Client: Which surface of the target, the SOS regulatory protein LexA from Actinomycetes, does this antibody Fv cover?

The target sequence: MAPSPPAERQQPFLTAEENFEEALTLPASLVGHGDFFTLRVRGDSMIEAAICDGDIVVVRRQPTADNGAIVAAMLDGEATVKVLQVTDGHVRLLPRNPHYPPVDADDATILGLVVSILRRLR

The starting Fv: VH: EVQLVESGGGLVQPGGSLRLSCATSGFEFEFYSMSWVRQAPGKGLVWIGEVDMDGTTINYTPSLKDQFTISRDNAKNTLYLQMNSLRAEDTAVYYCTRVKHIVKHKGAKPLDYWGQGTLVTVSS VL: DIQMTQSPSSLSASVGDRVTITCRASQDISKYLNWYQQKPGKAPKLLIYYADDLKSGVPSRFSGSGSGTDFTFTISSLQPEDIATYYCQQDYGYPWTFGQGTKLEIK

Backbone model:
Amino acid sequence: MAPSPPAERQQPFLTAEENFEEALTLPASLVGHGDFFTLRVRGDSMIEAAICDGDIVVVRRQPTADNGAIVAAMLDGEATVKVLQVTDGHVRLLPRNPHYPPVDADDATILGLVVSILRRLR
Amino acid sequence: EVQLVESGGGLVQPGGSLRLSCATSGFEFEFYSMSWVRQAPGKGLVWIGEVDMDGTTINYTPSLKDQFTISRDNAKNTLYLQMNSLRAEDTAVYYCTRVKHIVKHKGAKPLDYWGQGTLVTVSS
Amino acid sequence: DIQMTQSPSSLSASVGDRVTITCRASQDISKYLNWYQQKPGKAPKLLIYYADDLKSGVPSRFSGSGSGTDFTFTISSLQPEDIATYYCQQDYGYPWTFGQGTKLEIK
Repeated sequence: MAPSPPAERQQPFLTAEENFEEALTLPASLVGHGDFFTLRVRGDSMIEAAICDGDIVVVRRQPTADNGAIVAAMLDGEATVKVLQVTDGHVRLLPRNPHYPPVDADDATILGLVVSILRRLR
Repeated sequence: EVQLVESGGGLVQPGGSLRLSCATSGFEFEFYSMSWVRQAPGKGLVWIGEVDMDGTTINYTPSLKDQFTISRDNAKNTLYLQMNSLRAEDTAVYYCTRVKHIVKHKGAKPLDYWGQGTLVTVSS
Repeated sequence: DIQMTQSPSSLSASVGDRVTITCRASQDISKYLNWYQQKPGKAPKLLIYYADDLKSGVPSRFSGSGSGTDFTFTISSLQPEDIATYYCQQDYGYPWTFGQGTKLEIK
């Protein structure tokens, strides 16, 4: 099971996962300003947005996001990274992989906006 | 399940101070704004204030802002209310509340969960 | 500050009755209006947000309507467990404010 979004969120620039833990400092020119945390991606539901299994997404903590944004969201006690759709008074979380269906998400909580991806190649 | 548990209430002398705590569980506390509301015996609800997710933006009912201070400790999943210079009219049940940002209606922020409250009595 | 005025302050109704409570804002608040139920001796509970959206798990006999300054809360068929005080509250602007409450009793 992918690491849940434990949301170990303390600082604007958060460290990567425990197994290769170092403090990771990213400049504001790269990620912008705000309060940030990271999540490790499990699975391939966002592959067509170039977000791959094992990637670390950098998330700006915010309770809202615009329609069409890539967000981290909490639904049914689990975090996920998806495209936010707000249409006709309904909220859906859209994968970027045709093998996965859209998810009804009127009760979702937005954890934040995905602003960057970190991928370790080695 | 979402739980909000207030503590720290009790009897206090006029002019005194008291700090209330609200211990939370069953949700990711650091992703929610939080609020305090009070209710004097037999009276209606009065909003005290709101603190944002990281504790840096706090909004108060203006008449209360010099007397009350809201803070939070995200490492402990706890919301606080510091009350100073207490008077008889501050006698009330104090409720901890969670603020839900509604995704489909930008700006809507209902108080979706409430604790059972803690009674503060300021003796005359 | 935005004042919220509820009508009536109290009412009595029989089981099965349709009950209507109104709430008026002192200025246009769009649909930024919530309804809470407080049963005797208990904490308030959110029923309706954004004027007319039911919180998950709330029975369908509860409904809300309105926009702007005039809002209505309705119980379509009153049940014995609906004995409570009902509050409207605006979240349009700070400070957030509540109506004075409507005490509902069963005859």

Consultant: A patch of strands and loops, including LexA's Phe37, Arg61 to Pro63, Leu84, Val91 and Thr109 to Leu111. Numbering runs sequentially along each chain. All structures and binding outcomes here are computed, not measured.

Client: What does heavy Glu30Pro in CDR-H1 do? The glutamate lies against target Arg61 and forms a salt bridge with it.

Consultant: The mutant ranks about level with the starting design, which remains the incumbent. Pro30 hydrogen-bonds to Arg61 through its backbone, so the salt bridge seems replaceable.

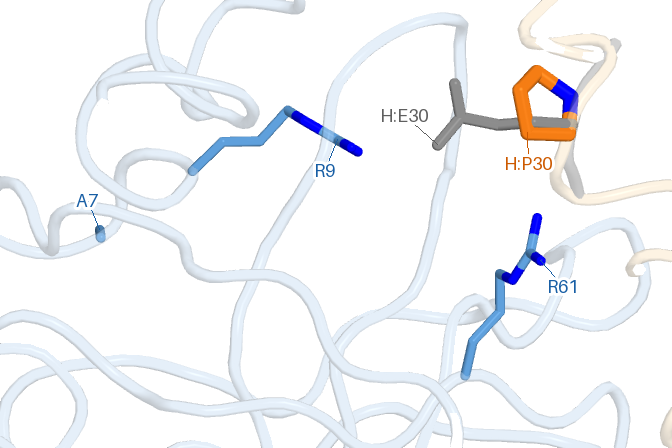
Heavy Glu30Pro near target Arg61, with the old side chain gray, the new one orange and target residues blue. In every panel, a dashed line is a polar contact in that particular model; the text counts only contacts that most of the models share.

Client: And heavy Phe31Trp with Tyr32Leu? Phe31 nestles against LexA's Phe37, Arg61 and Leu111, while Tyr32 touches and hydrogen-bonds to its Thr109.

Consultant: Together they are predicted to impair binding severely. No reliable pose emerges. Tryptophan may be too bulky, or leucine a poor substitute for a ring, but the effects can't be separated.

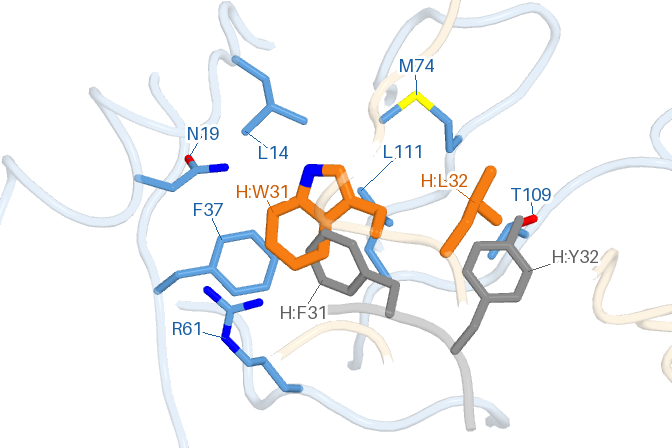
Heavy Phe31Trp and Tyr32Leu with target Phe37, Arg61, Thr109 and Leu111.

Client: How about heavy Phe31Pro with Val103Ser? Besides that phenylalanine, it replaces a CDR-H3 valine resting on target Leu84, Val91 and Ile110.

Consultant: This mutant ranks far worse, and its placement on LexA is uncertain. Both changes take away nonpolar surface that faced hydrophobic target residues, which plausibly explains the drop.

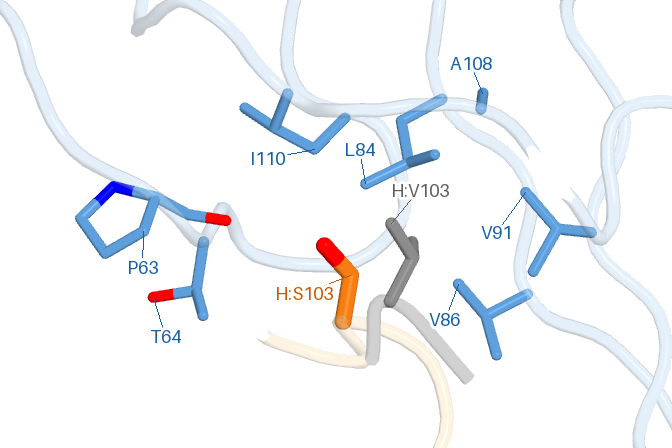
Heavy Val103Ser, laid onto the earlier design's pose, near target Leu84, Val91 and Ile110.

Client: What if heavy Tyr32Phe removes just the hydroxyl from the residue bonded to target Thr109?

Consultant: Predicted binding is essentially unchanged, so the incumbent stays. Phe32 still leans on Thr109 without the hydrogen bond, suggesting that the ring matters more.

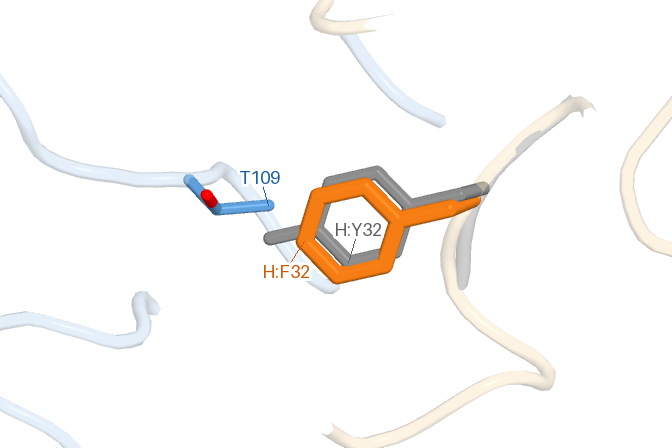
Heavy Tyr32Phe beside target Thr109.

Client: In CDR-H2, heavy Met53 lies along target Arg61, Gln62 and Pro63. How does Met53Ile fare?

Consultant: It is predicted to improve binding and becomes the incumbent. Ile53 keeps contact with Arg61 and Gln62 and adds a backbone hydrogen bond to Arg61, although its Pro63 contact and heavy Glu30's salt bridge disappear. A stiffer, branched side chain may settle the loop against the arginine.

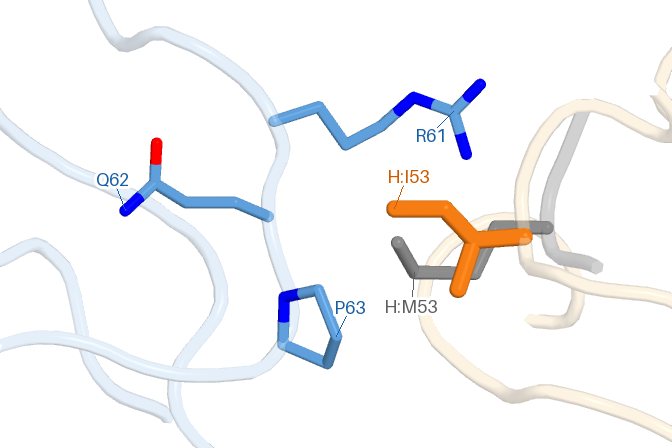
Heavy Met53Ile with target Arg61, Gln62 and Pro63.

Client: What about heavy Asp54Asn with light Ser56Lys? The aspartate sits near LexA's Asp35, and the CDR-L2 serine grazes its Asp107.

Consultant: The pair ranks better, and both are carried forward. Asn54 hydrogen-bonds to Arg61, while light Lys56 still only brushes Asp107. Relieving repulsion between two aspartates is a likely reason, though neither change is tested alone.

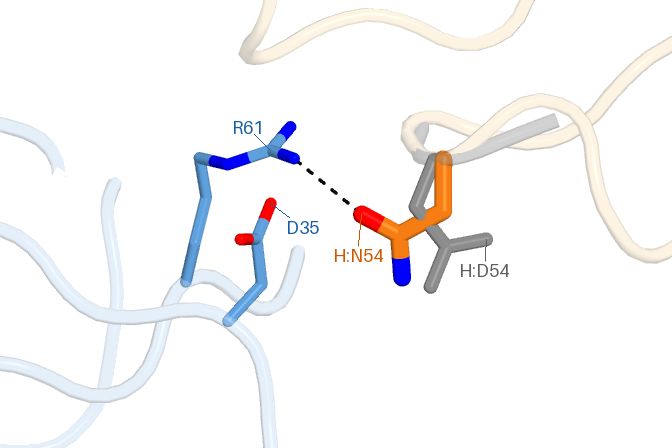
Heavy Asp54Asn with target Asp35 and Arg61.

Client: Does heavy Tyr32Phe behave differently in this incumbent, where the tyrosine still touches and bonds to target Thr109?

Consultant: No, it again ranks about the same and isn't kept. The ring stays against Thr109, and heavy Lys104 picks up contact with target Gly89. The hydroxyl still looks dispensable.

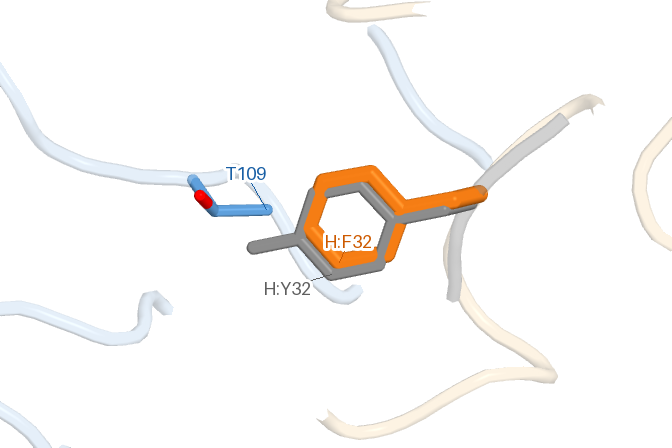
Heavy Tyr32Phe next to target Thr109.

Client: And heavy Tyr32Asn, at that same contact with Thr109?

Consultant: That change is predicted to impair binding. Asn32 makes no lasting contact with LexA. Since phenylalanine is tolerated, asparagine probably lacks the reach and flat surface to cover the threonine.

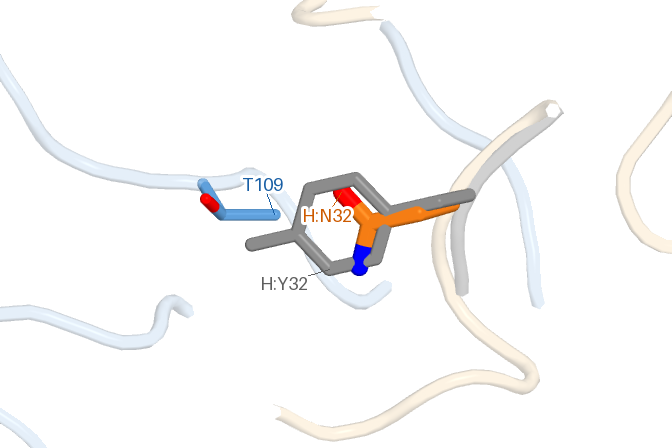
Heavy Tyr32Asn near target Thr109.

Client: What happens with heavy Glu28Gly and Glu30Val? Glu28 now just skims target Met74, and Glu30 rests on target Arg61 with a backbone hydrogen bond.

Consultant: This mutant ranks better and takes over as incumbent. Gly28 has no stable contact, and Val30 preserves both interactions with Arg61, so new contacts don't explain the gain. Shedding two negative charges near LexA's Glu18 might help.

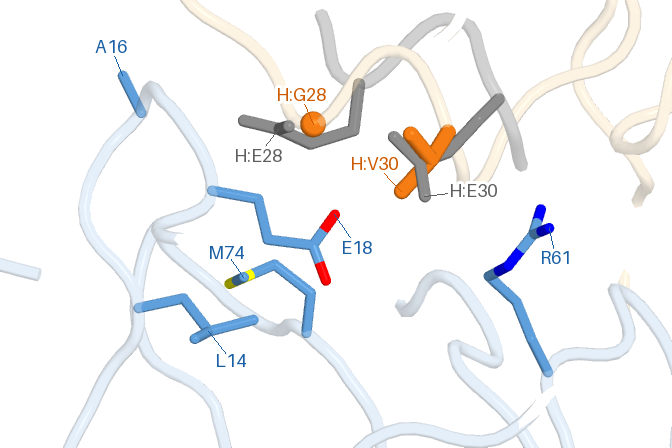
Heavy Glu28Gly and Glu30Val with target Glu18, Arg61 and Met74.

Client: Take heavy Phe31Asn with Ile53Gln. Phe31 now contacts target Leu14 as well as Phe37, Arg61 and Leu111; Ile53 holds target Arg61 and Gln62.

Consultant: The prediction is that they impair binding greatly. The pose shifts: Asn31 hydrogen-bonds to Arg61 but keeps only Leu111 of its hydrophobic partners, and Gln53 moves to Pro63. Heavy Val30 and Asn54 lose their bonds to Arg61, and Asn54 also loses one to target Asp35. One new polar contact apparently can't repay so much lost packing and bonding.

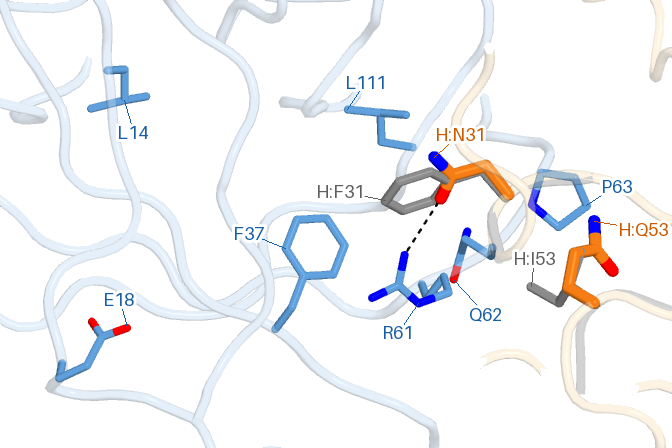
Heavy Phe31Asn and Ile53Gln with target Leu14, Phe37, Arg61, Pro63 and Leu111.

Client: How about heavy Ile53Phe with His101Tyr? The isoleucine sits on target Arg61 and Gln62, the CDR-H3 histidine on target Pro63.

Consultant: They rank much worse than the incumbent. Tyr101 still meets Pro63, but Phe53 loses Gln62 and the backbone bond to Arg61. Heavy Asn54 also lets go of Arg61, and heavy Val103 of target Leu84. The larger rings may prop the interface open, though either could be responsible.

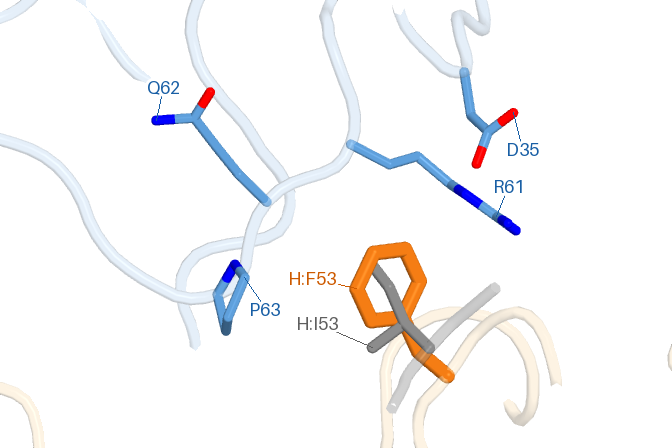
Heavy Ile53Phe with target Arg61, Gln62 and Pro63.

Client: And heavy Tyr32Gln with Ile53Val, replacing the ring on target Thr109 and shortening the side chain on target Arg61 and Gln62?

Consultant: That combination is predicted to impair binding sharply. Gln32 hardly reaches Thr109, and Val53 keeps the backbone bond but leans on Pro63 instead. Heavy Asn54 loses its bond to Asp35, and heavy Lys100 its bonds to the backbone of target Asp107 and Ala108. Losing the ring probably contributes, judging by Tyr32Asn, but valine's share is unknown.

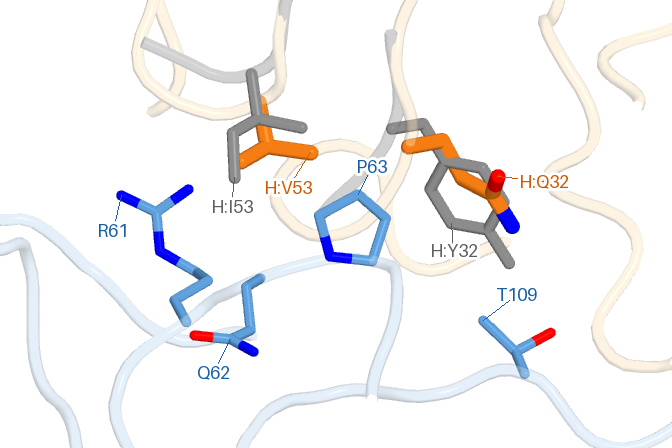
Heavy Tyr32Gln and Ile53Val with target Arg61, Gln62, Pro63 and Thr109.

Client: What of heavy Val30Tyr with Tyr32Leu? Val30 touches target Arg61 and bonds to it through the backbone, while Tyr32 covers target Thr109.

Consultant: The mutant ranks far worse. Tyr30 actually adds a hydrogen bond to Arg61, but Leu32 scarcely meets Thr109. That fits a need for an aromatic ring at heavy 32, without ruling out a cost from Tyr30.

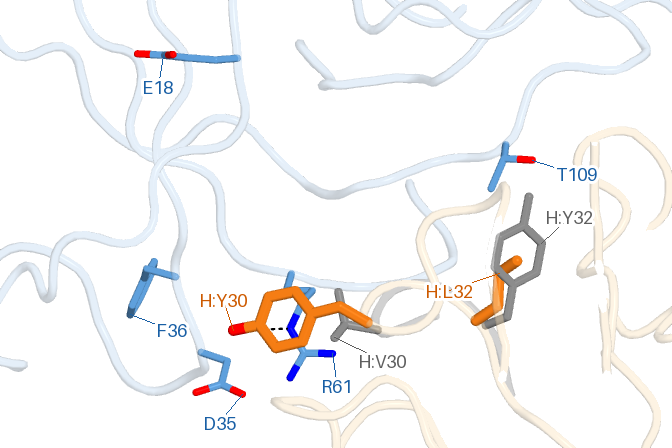
Heavy Val30Tyr and Tyr32Leu with target Arg61 and Thr109.

Client: Heavy Gly28 has no steady partner on LexA. What does Gly28Tyr do?

Consultant: It leaves the ranking about where it is, so glycine stays. Tyr28 settles against target Met74, but this peripheral contact seems to add little.

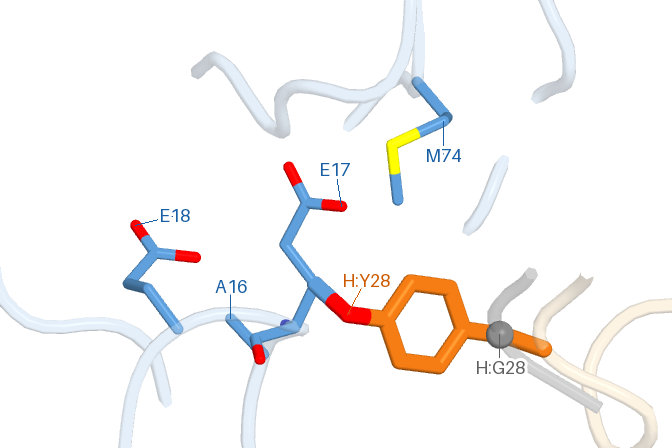
Heavy Gly28Tyr near target Glu18 and Met74.

Client: And heavy Gly28Val with Lys104Arg? The glycine is free of contacts, while the CDR-H3 lysine lies on target Gly89 and Val91 and forms a salt bridge with target Asp106.

Consultant: These are predicted to impair binding. Val28 finds no steady partner. Arg104 touches Gly89 and Asp106 but loses the salt bridge and Val91, and heavy Lys100 loses its bond to Ala108. Arginine's broader head may fit poorly despite its matching charge, though valine could contribute.

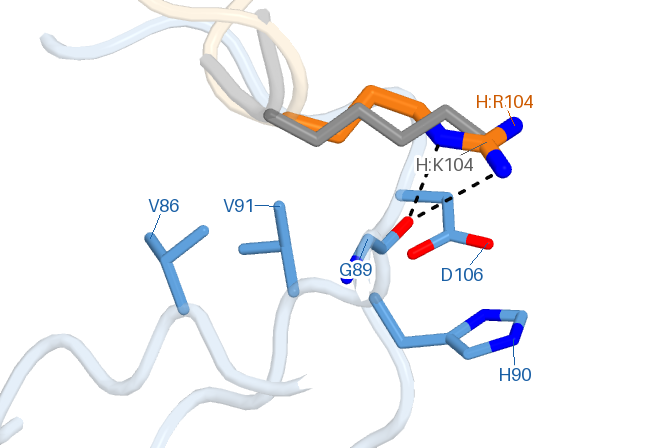
Heavy Lys104Arg with target Gly89, Val91 and Asp106.

Client: Which design comes out best overall?

Consultant: The one carrying heavy Glu28Gly, Glu30Val, Met53Ile and Asp54Asn, plus light Ser56Lys. It ranks far better than the start, and its interface is confidently predicted.

Its sequence: VH: EVQLVESGGGLVQPGGSLRLSCATSGFGFVFYSMSWVRQAPGKGLVWIGEVDINGTTINYTPSLKDQFTISRDNAKNTLYLQMNSLRAEDTAVYYCTRVKHIVKHKGAKPLDYWGQGTLVTVSS VL: DIQMTQSPSSLSASVGDRVTITCRASQDISKYLNWYQQKPGKAPKLLIYYADDLKKGVPSRFSGSGSGTDFTFTISSLQPEDIATYYCQQDYGYPWTFGQGTKLEIK

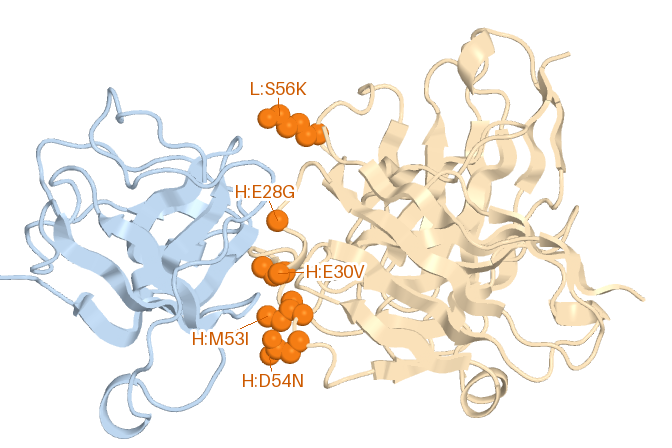
The final complex, with the target pale blue, the binder pale orange and side chains that differ from the start as orange spheres.

Client: So what does LexA want from a binder?

Consultant: The predictions favor a heavy-chain grip around target Arg61: backbone hydrogen bonds from heavy 30 and 53, isoleucine at 53, and a neutral asparagine at 54 bonding to both Arg61 and Asp35. A salt bridge from heavy 30 appears unnecessary.

They also favor an aromatic ring at heavy 32, tyrosine or phenylalanine, over target Thr109. Heavy Phe31 covers LexA's Leu14, Phe37 and Leu111, heavy Val103 its Leu84, Val91 and Ile110, and heavy His101 its Pro63. Heavy Lys104 pairs with target Asp106. These four look worth keeping, although each is replaced only alongside another change. Heavy Lys100, never varied, bonds to target Asp107 to Thr109.

Heavy 28 accepts glycine or tyrosine. What the predictions suggest avoiding is negative charge near target Asp35, nonaromatic residues at heavy 32 and, more tentatively, polar residues at the hydrophobic contacts or extra bulk at heavy 31 and 53.